Side-chain replacements in a nanobody modelled against a Bacillaceae glutaredoxin family protein

Target, a glutaredoxin family protein from Bacillaceae: MNKKKLVMYSKDQCHLCKKAKEAVQPLLEEFDLIFEEIDIYQDDELIERYSLMIPVVEYEGEMLLYGQVTKDSLRKRLLKQMPID

Starting nanobody: DVQLVESGGGLVQAGGSLRLSCAASGFTFSKYIMYWGRQAPGKGREWVSGIDPGGDNIAYASSVKGRFTISRDNAKNTLYLQMNNLKPEDTALYYCVKLDIYDDSDTGPLERFRYWGQGTQVTVSS

The predicted pose of the binder on its target:
């Protein structure tokens, strides 16, 4: 199976983004995810959509959390996205 | 019910200034992201500038950066847009917008919803 992707929209010099990245790291292994960080200031549409909310964490194109992102809060949201097999 | 009432528009010569206001009611203003949008005749709506609940995080569209200043007064439930060095291409109906991020707990991802005011007309003559 191809790994699913966790996307974080962020910018340089962002303290909350640094904290969110640290919170994400242990979940990548737990959920077998690829992590992609996108700098929003490269695109006016990204600025419009995300700039007032960064960091924004998306899974499968859906916004899970924004602003204050912790390991526990993100883990809870990821678990709700997982099918029960 | 959410109400957003814009004012301060008018006719101004190029190079001039206007200050728009948006009076908000029906919600706790200080808890929400707010922004200004605009719509020029015959064109789609364009995002102009936004501001987070505390006023600390601010963003501008590239076309207005350096000329426009967004601010908010949470004690007065009012959003502002100071527009300087106005150009004819700034001619538009300007809207105040409340961004609501809905957390449908226990079911899935966060959803975005926008509440729009009726707008105030800004006309910039050459």
């Amino acid at each position: 199976m191809n790994k699913k992707k966790l996307v974080m929209y962020s910018k340089d010099q962002c303290h909350l983004c640094k904290k969110a990245k640290e919170a994400v790291q242990p979940l990548l292994e737990e959920f077998d995810l690829i992590f992609e960080e996108i700098d929003i200031y490269q695109d006016d549409e990204l600025i419009e959509r995300y700039s007032l909310m960064i960091p924004v964490v998306e899974y499968e194109g859906e916004m899970l959390l924004y602003g204050q992102v912790t390991k526990d809060s993100l883990r809870k949201r990821l678990l709700k996205q997982m099918p029960i097999d | 019910d959410v109400q957003l009432v814009e004012s301060g528009g008018g006719l101004v010569q190029a190079g001039g200034s206007l200050r728009l206001s948006c009076a908000a009611s029906g919600f706790t203003f200080s808890k929400y992201i707010m922004y200004w949008g605009r719509q020029a005749p015959g064109k789609g709506r364009e995002w102009v500038s936004g501001i987070d609940p505390g006023g600390d995080n601010i963003a501008y569209a590239s076309s207005v950066k350096g000329r426009f200043t967004i601010s908010r007064d949470n004690a007065k439930n009012t959003l502002y847009l100071q527009m300087n060095n106005l150009k004819p291409e700034d001619t538009a109906l300007y809207y105040c917008v409340k961004l609501d991020i809905y957390d449908d707990s226990d079911t899935g991802p966060l959803e975005r919803f926008r509440y729009w005011g009726q707008g105030t007309q800004v006309t910039v003559s050459s």

The site combines two helical stretches of the target, Asp44 to Tyr50 and Arg77 to Gln81, with a loop from Ser51 to Met53 and a strand segment from Glu62 to Tyr66. The nanobody's CDR3 lies against the strand, while Ile33 meets the target's Leu52 and framework Trp47 rests on its Ile47 and Glu48. Numbering is sequential along each chain and follows no antibody scheme.

All structures and binding outcomes here are predictions from modelled interfaces, not measurements. Each mutant is built from and compared with the reference, the best design so far. Replaced residues belong to the nanobody, and their contact partners to the target.

The first mutant changes glycine 50 to methionine and aspartate 103 to isoleucine. Gly50 grazes the target's Leu52, and Asp103 forms a salt bridge with Arg77. The pair is predicted to weaken binding, and no reliable pose emerges. Crowding near Leu52 or loss of the charge pair could be responsible.

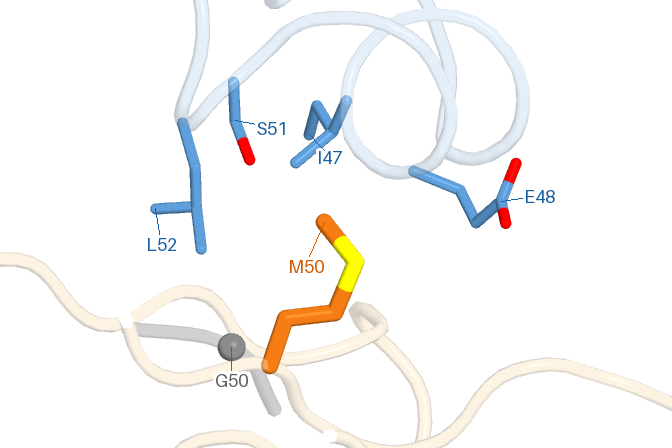
Glycine 50 to methionine near Ile47, Glu48, Ser51 and Leu52, with the old side chain gray, the new one orange and target residues blue. These views use one predicted model apiece and draw its polar contacts as dashes; the description keeps to bonds found in a majority of the models.

Threonine 107 to tyrosine alters a CDR3 residue that only brushes Lys80. This replacement is predicted to strengthen binding, and the mutant becomes the reference. Tyr107 packs against the target's Lys76 and Arg77, and the nanobody's Ile101 gains contact with Met63. The ring probably suits the long aliphatic stems of these basic residues.

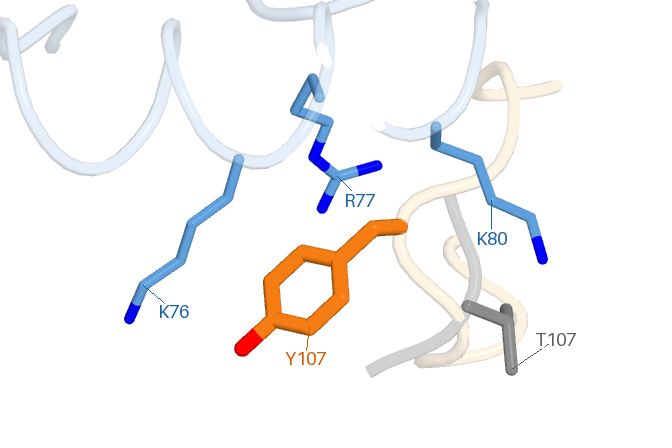
Threonine 107 to tyrosine beside Lys76, Arg77 and Lys80, with the old binder overlaid on the new pose.

Aspartate 103 to tyrosine is combined with aspartate 106 to glutamine. Asp103 pairs with Arg77, while Asp106 lies at the fringe of Lys80. Predicted binding weakens greatly, with no dependable pose. Removing negative charge beside a basic helix is a plausible cause, though neither replacement is isolated.

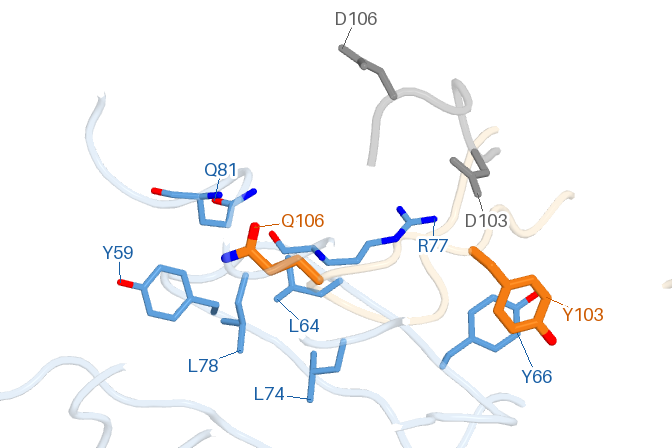
Aspartate 103 to tyrosine and aspartate 106 to glutamine near Tyr66, Arg77 and Gln81, overlaid on the earlier pose.

Proline 109 to threonine changes a residue resting on the target's Glu62. The model predicts stronger binding, and the replacement is carried forward. Thr109 keeps that contact. Elsewhere in the nanobody, Tyr35 now packs on Leu52, and Tyr107 leaves Lys76 and makes a backbone hydrogen bond to Gln81. A small polar residue without proline's ring may let the loop settle better beside the glutamate.

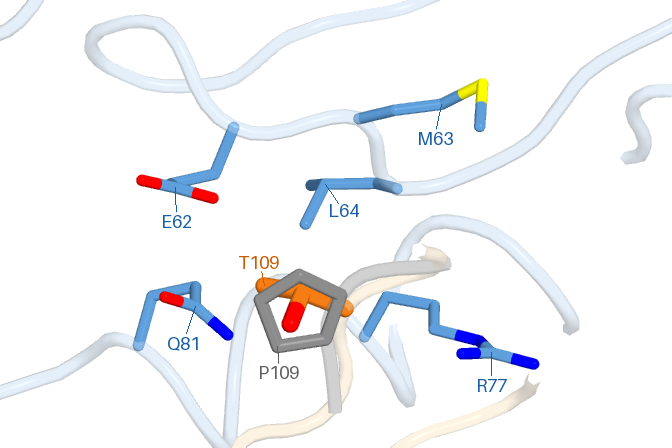
Proline 109 to threonine near Glu62, Met63 and Leu64.

Glycine 108 to leucine adds a side chain where the loop skims Leu64, Arg77, Lys80 and Gln81. Binding is predicted to weaken sharply, and the complex cannot be placed with confidence. The loop may need glycine's small size or backbone freedom here.

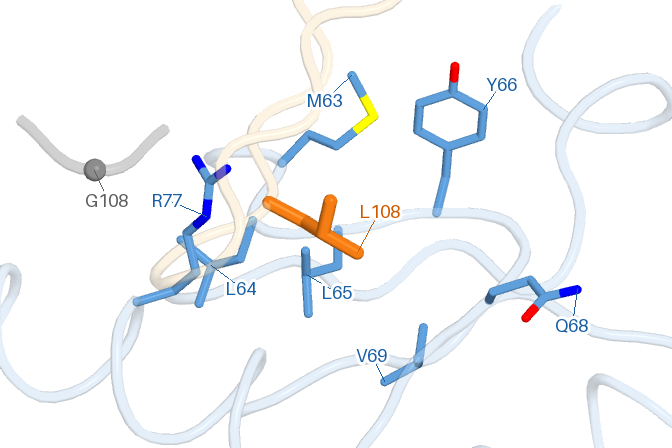
Glycine 108 to leucine near Leu64, Tyr66 and Arg77, overlaid on the earlier pose.

Leucine 110 to asparagine replaces a residue that packs along Met63, Leu64, Leu65 and Tyr66 and shares a main-chain hydrogen bond with Met63. A large weakening is predicted, and the pose is unresolved. A polar amide is probably a poor match for this hydrophobic stretch.

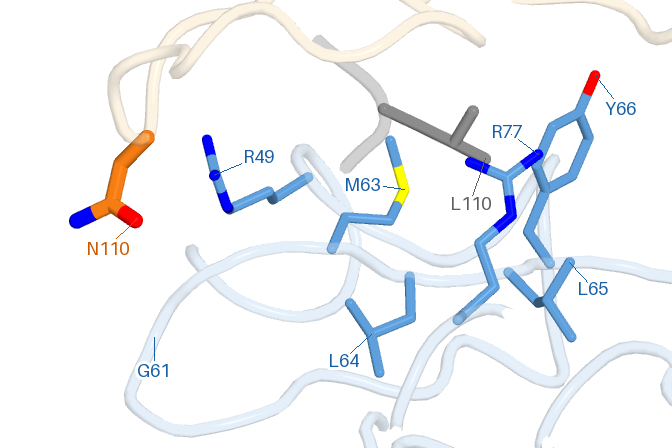
Leucine 110 to asparagine beside Met63, Leu64, Leu65 and Tyr66, overlaid on the earlier pose.

Arginine 112 to tyrosine acts on a residue that lies against Arg49, Met53 and Met63, its positive charge close to that of Arg49. The mutant is predicted to bind more weakly. Tyr112 hydrogen-bonds to Arg49 and packs on it and on Met63, but loses Met53. That loss may outweigh any relief of charge repulsion.

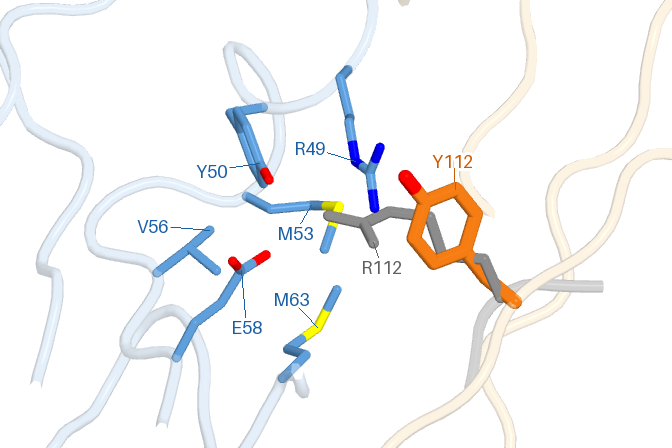
Arginine 112 to tyrosine near Arg49, Met53 and Met63.

Leucine 110 to lysine is paired with arginine 112 to glutamate. Leu110 covers the strand from Met63 to Tyr66, and Arg112 touches Arg49 and both nearby methionines. Together they are predicted to weaken binding severely, leaving no credible pose. Although glutamate could in principle pair with Arg49, both new charges would face nonpolar surface.

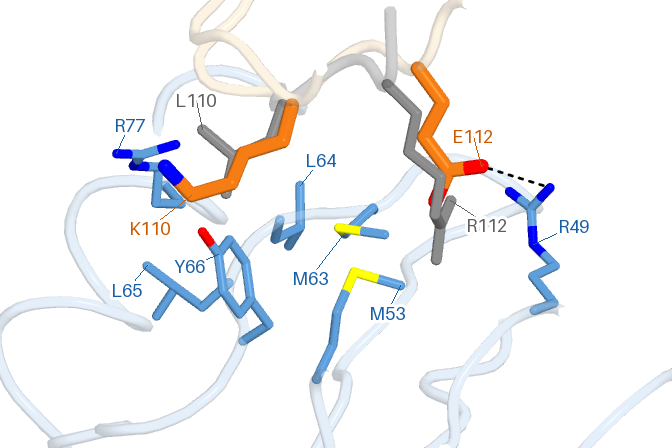
Leucine 110 to lysine and arginine 112 to glutamate near Arg49, Met53, Met63 and Tyr66.

Glycine 50 to phenylalanine and leucine 110 to phenylalanine alter the marginal contact with Leu52 and the packing along the strand, respectively. Modelled binding is much weaker, and the docking is uncertain. Both rings are hydrophobic, so excess bulk at one or both positions is a likely explanation.

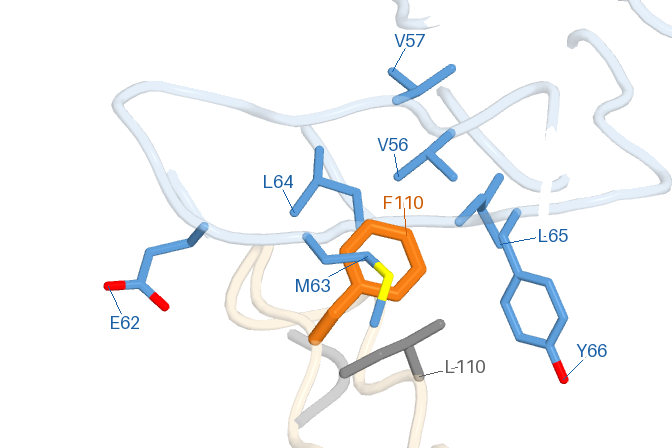
Leucine 110 to phenylalanine beside Met63, Leu64, Leu65 and Tyr66, overlaid on the earlier pose.

Tyrosine 35 to asparagine accompanies alanine 59 to isoleucine. Tyr35 packs on the target's Leu52, and Ala59 lightly touches Ser51 and Leu52. The prediction is a steep weakening of binding, without a trustworthy pose. Asparagine may be too short to reach the target, or isoleucine too large beside its loop.

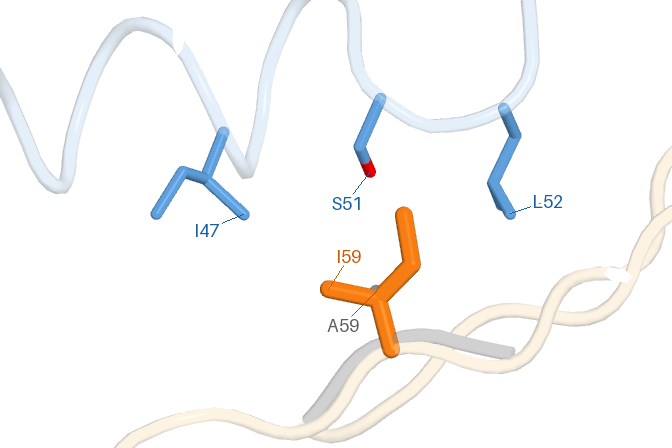
Alanine 59 to isoleucine near Ile47, Ser51 and Leu52, overlaid on the earlier pose.

Isoleucine 58 to threonine comes with tyrosine 102 to isoleucine. Ile58 has only glancing contact with Leu52, and Tyr102 has no persistent partner. The combination is predicted to strengthen binding and becomes the reference. Neither new residue adds a contact, but the nanobody's Tyr35 gains a hydrogen bond to the backbone of Glu48. The benefit is probably indirect and cannot be assigned to either replacement.

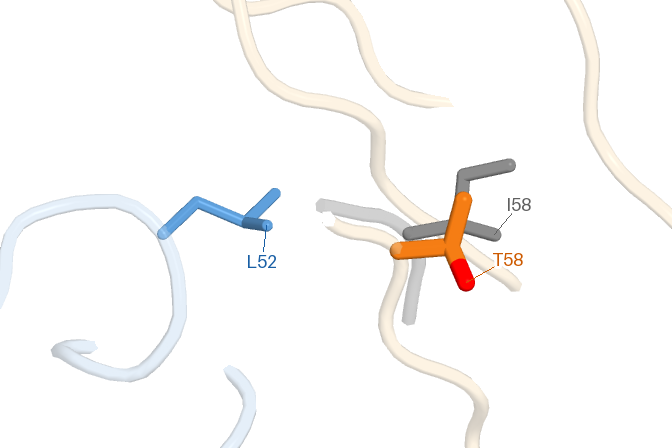
Isoleucine 58 to threonine near Leu52.

Leucine 99 to phenylalanine and tyrosine 107 to tryptophan enlarge a residue at the edge of Met53 and one whose backbone bonds to Gln81. Binding is predicted to weaken markedly. Phe99 packs on Met53 and Trp107 keeps the backbone bond, while the nanobody's Ile101 loses Met63. The larger side chains may disturb CDR3, but the contacts do not fully explain the drop.

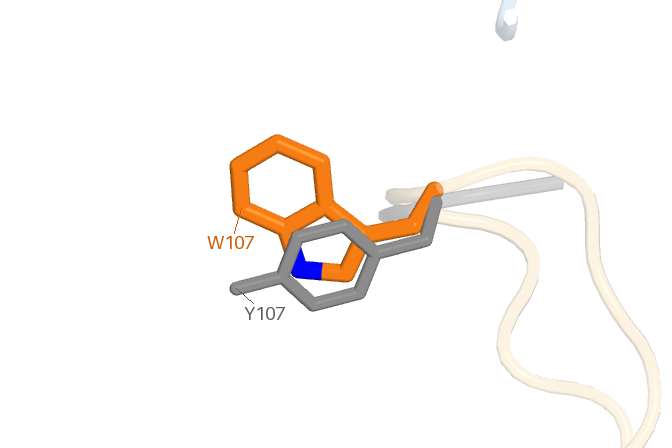
Tyrosine 107 to tryptophan, with no target residue near enough to be drawn.

Glycine 108 to leucine is next made in the current reference, where Gly108 still skims Leu64, Arg77, Lys80 and Gln81. It is predicted to weaken binding, less severely than before. Leu108 packs on Lys76, Arg77 and Lys80 and makes a backbone hydrogen bond to Arg77, but a backbone bond from the nanobody's Ser105 to Lys80 disappears. The added contacts seem not to compensate for disturbing the loop.

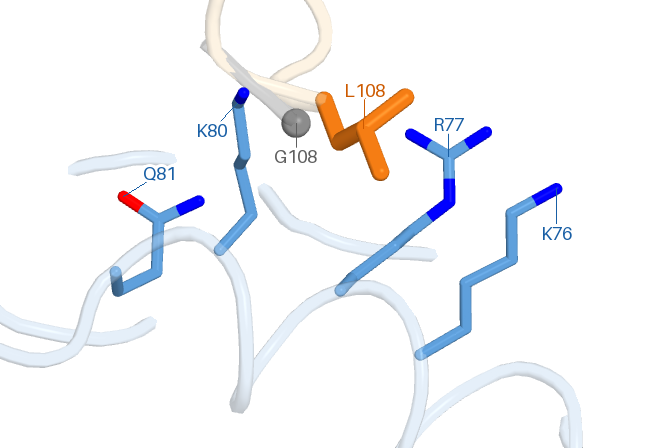
Glycine 108 to leucine beside Lys76, Arg77, Lys80 and Gln81.

Arginine 112 to leucine replaces a residue that here hydrogen-bonds to the backbone of Arg49 and packs on Arg49, Met53 and Met63. Predicted binding is essentially unchanged, and the reference stays. Leu112 keeps both methionines but leaves Arg49, and the nanobody's Ile101 loses Met63. Covering the methionines appears to matter more than carrying a positive charge.

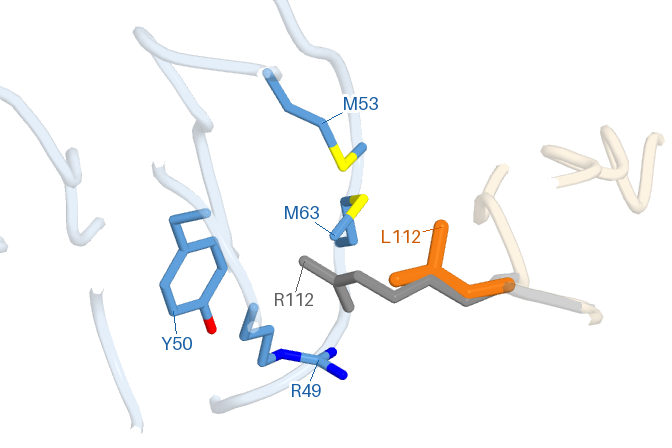
Arginine 112 to leucine near Arg49, Met53 and Met63.

Tyrosine 35 to leucine changes the residue hydrogen-bonded to the backbone of Glu48. This is predicted to weaken binding substantially. Leu35 hardly reaches Leu52, the nanobody shifts, and its Ile101 separates from Met63. Tyrosine's length and hydroxyl probably help fix the orientation, consistent with the earlier mutant containing Asn35.

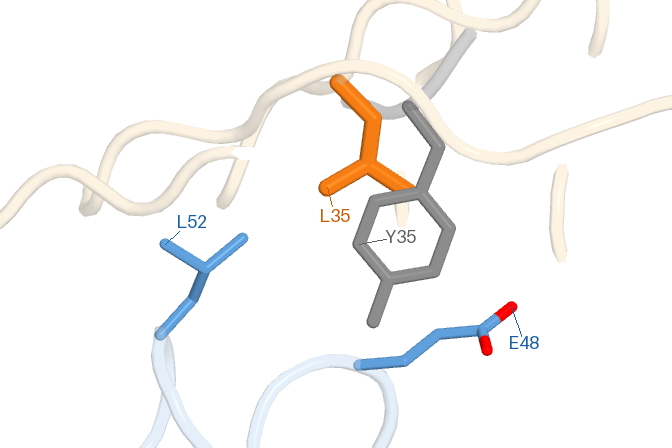
Tyrosine 35 to leucine near Glu48 and Leu52.

Threonine 109 to valine exchanges a hydroxyl for a methyl group at the contact with Glu62. The computed result is far weaker binding. Val109 packs on Met63 and Tyr66 instead, with a main-chain bond to Met63. The nanobody's Ser105 switches its backbone bond from Lys80 to Arg77, and Asp106 gains a salt bridge to Lys76 and contact with Lys80. Its Tyr107 loses Gln81, and Ile101 loses Met63. Valine may draw the loop onto the hydrophobic patch in a less favorable register.

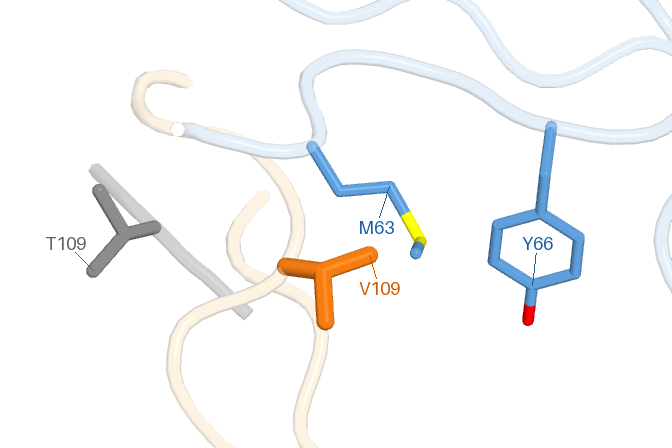
Threonine 109 to valine beside Met63 and Tyr66, with the old binder overlaid on the new pose.

Isoleucine 51 to arginine alters a CDR2 residue with little contact beyond a touch on Leu52. Weaker binding is predicted. Arg51 remains just as peripheral, and the nanobody's Tyr35 loses its bond to Glu48. This position usually faces into the antibody domain, so a charge may unsettle neighboring residues.

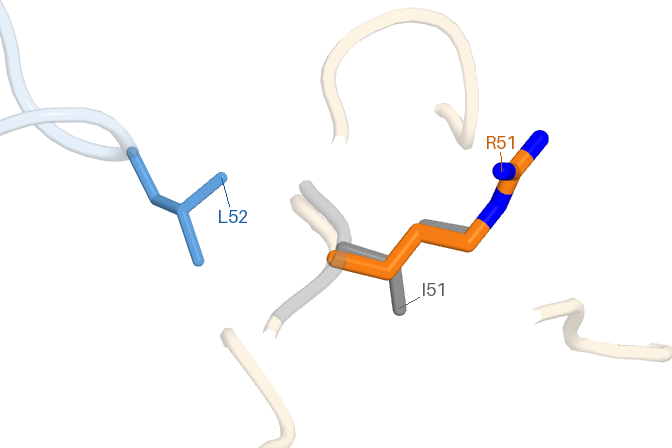
Isoleucine 51 to arginine near Leu52.

Arginine 112 to aspartate reverses the charge of the residue contacting Arg49, Met53 and Met63. The replacement is predicted to weaken binding considerably. Asp112 finds no lasting partner, not even Arg49, and the nanobody's Ile101 loses Met63. A short, charged side chain presumably cannot cover the methionines as arginine's stem or leucine does.

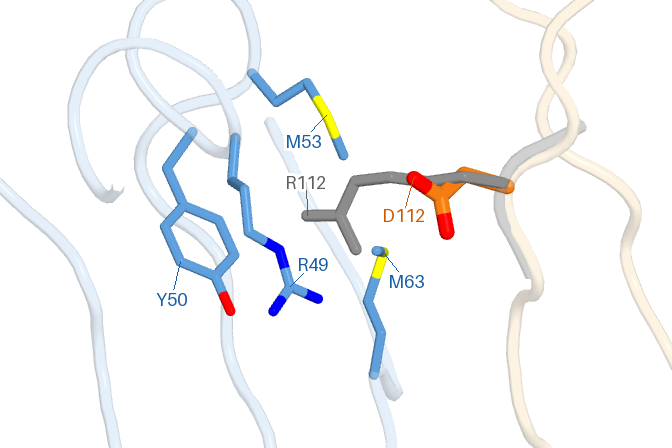
Arginine 112 to aspartate near Arg49, Met53 and Met63.

Isoleucine 101 to proline replaces a residue packed against Met53, Met63 and Tyr66. Predicted binding falls steeply, and no convincing pose is found. Proline likely both removes hydrophobic reach and constrains the CDR3 backbone.

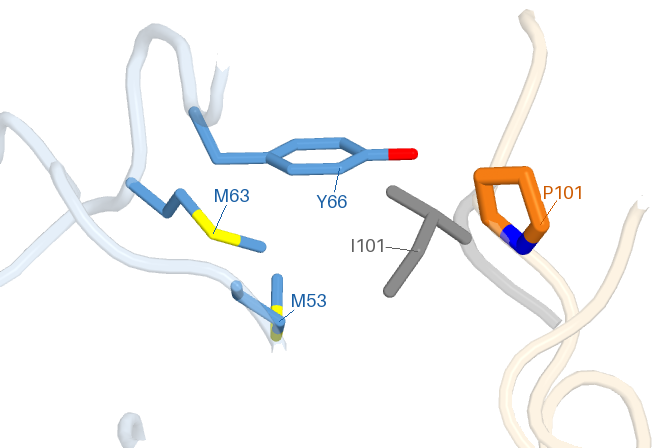
Isoleucine 101 to proline near Met53, Met63 and Tyr66, overlaid on the earlier pose.

The best design carries isoleucine 58 to threonine, tyrosine 102 to isoleucine, threonine 107 to tyrosine and proline 109 to threonine. It is predicted to bind far more strongly than the starting nanobody, with moderate confidence in the modelled interface.

Final nanobody: DVQLVESGGGLVQAGGSLRLSCAASGFTFSKYIMYWGRQAPGKGREWVSGIDPGGDNTAYASSVKGRFTISRDNAKNTLYLQMNNLKPEDTALYYCVKLDIIDDSDYGTLERFRYWGQGTQVTVSS

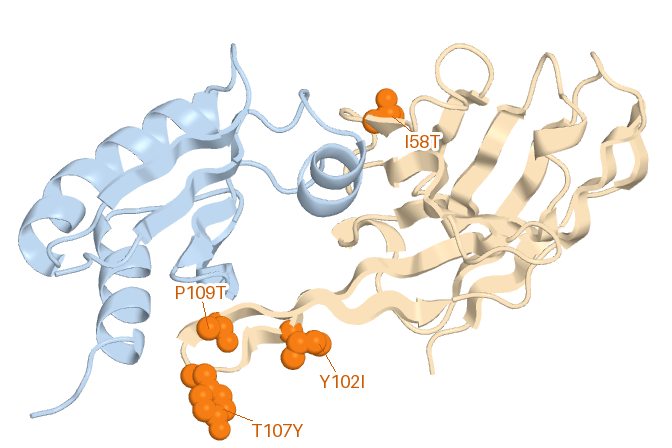
The final complex, with the target pale blue, the nanobody pale orange and side chains that differ from the start as orange spheres.

The predictions favor a binder that covers the target's Met53 and Met63 to Tyr66 with aliphatic side chains: Ile101, Leu110, and arginine or leucine at 112. On one flank they favor Tyr35 reaching the backbone of Glu48, while Ile33, Trp47 and Ser62, none of them varied, contact Leu52, Ile47 and Asp44, respectively. On the other they favor Tyr107 near the basic helix, a flexible Gly108 and a small polar Thr109 against Glu62. Keeping Asp103 opposite Arg77 and small residues at 50 and 59 also looks prudent, although these were changed only in combinations.

The predictions disfavor polar or charged groups at 110, aspartate or tyrosine at 112, proline at 101, arginine at 51, a shorter side chain at 35, leucine at 108 and valine at 109. New contacts are not expected to help when they disturb the way CDR3 lies across the strand and helix.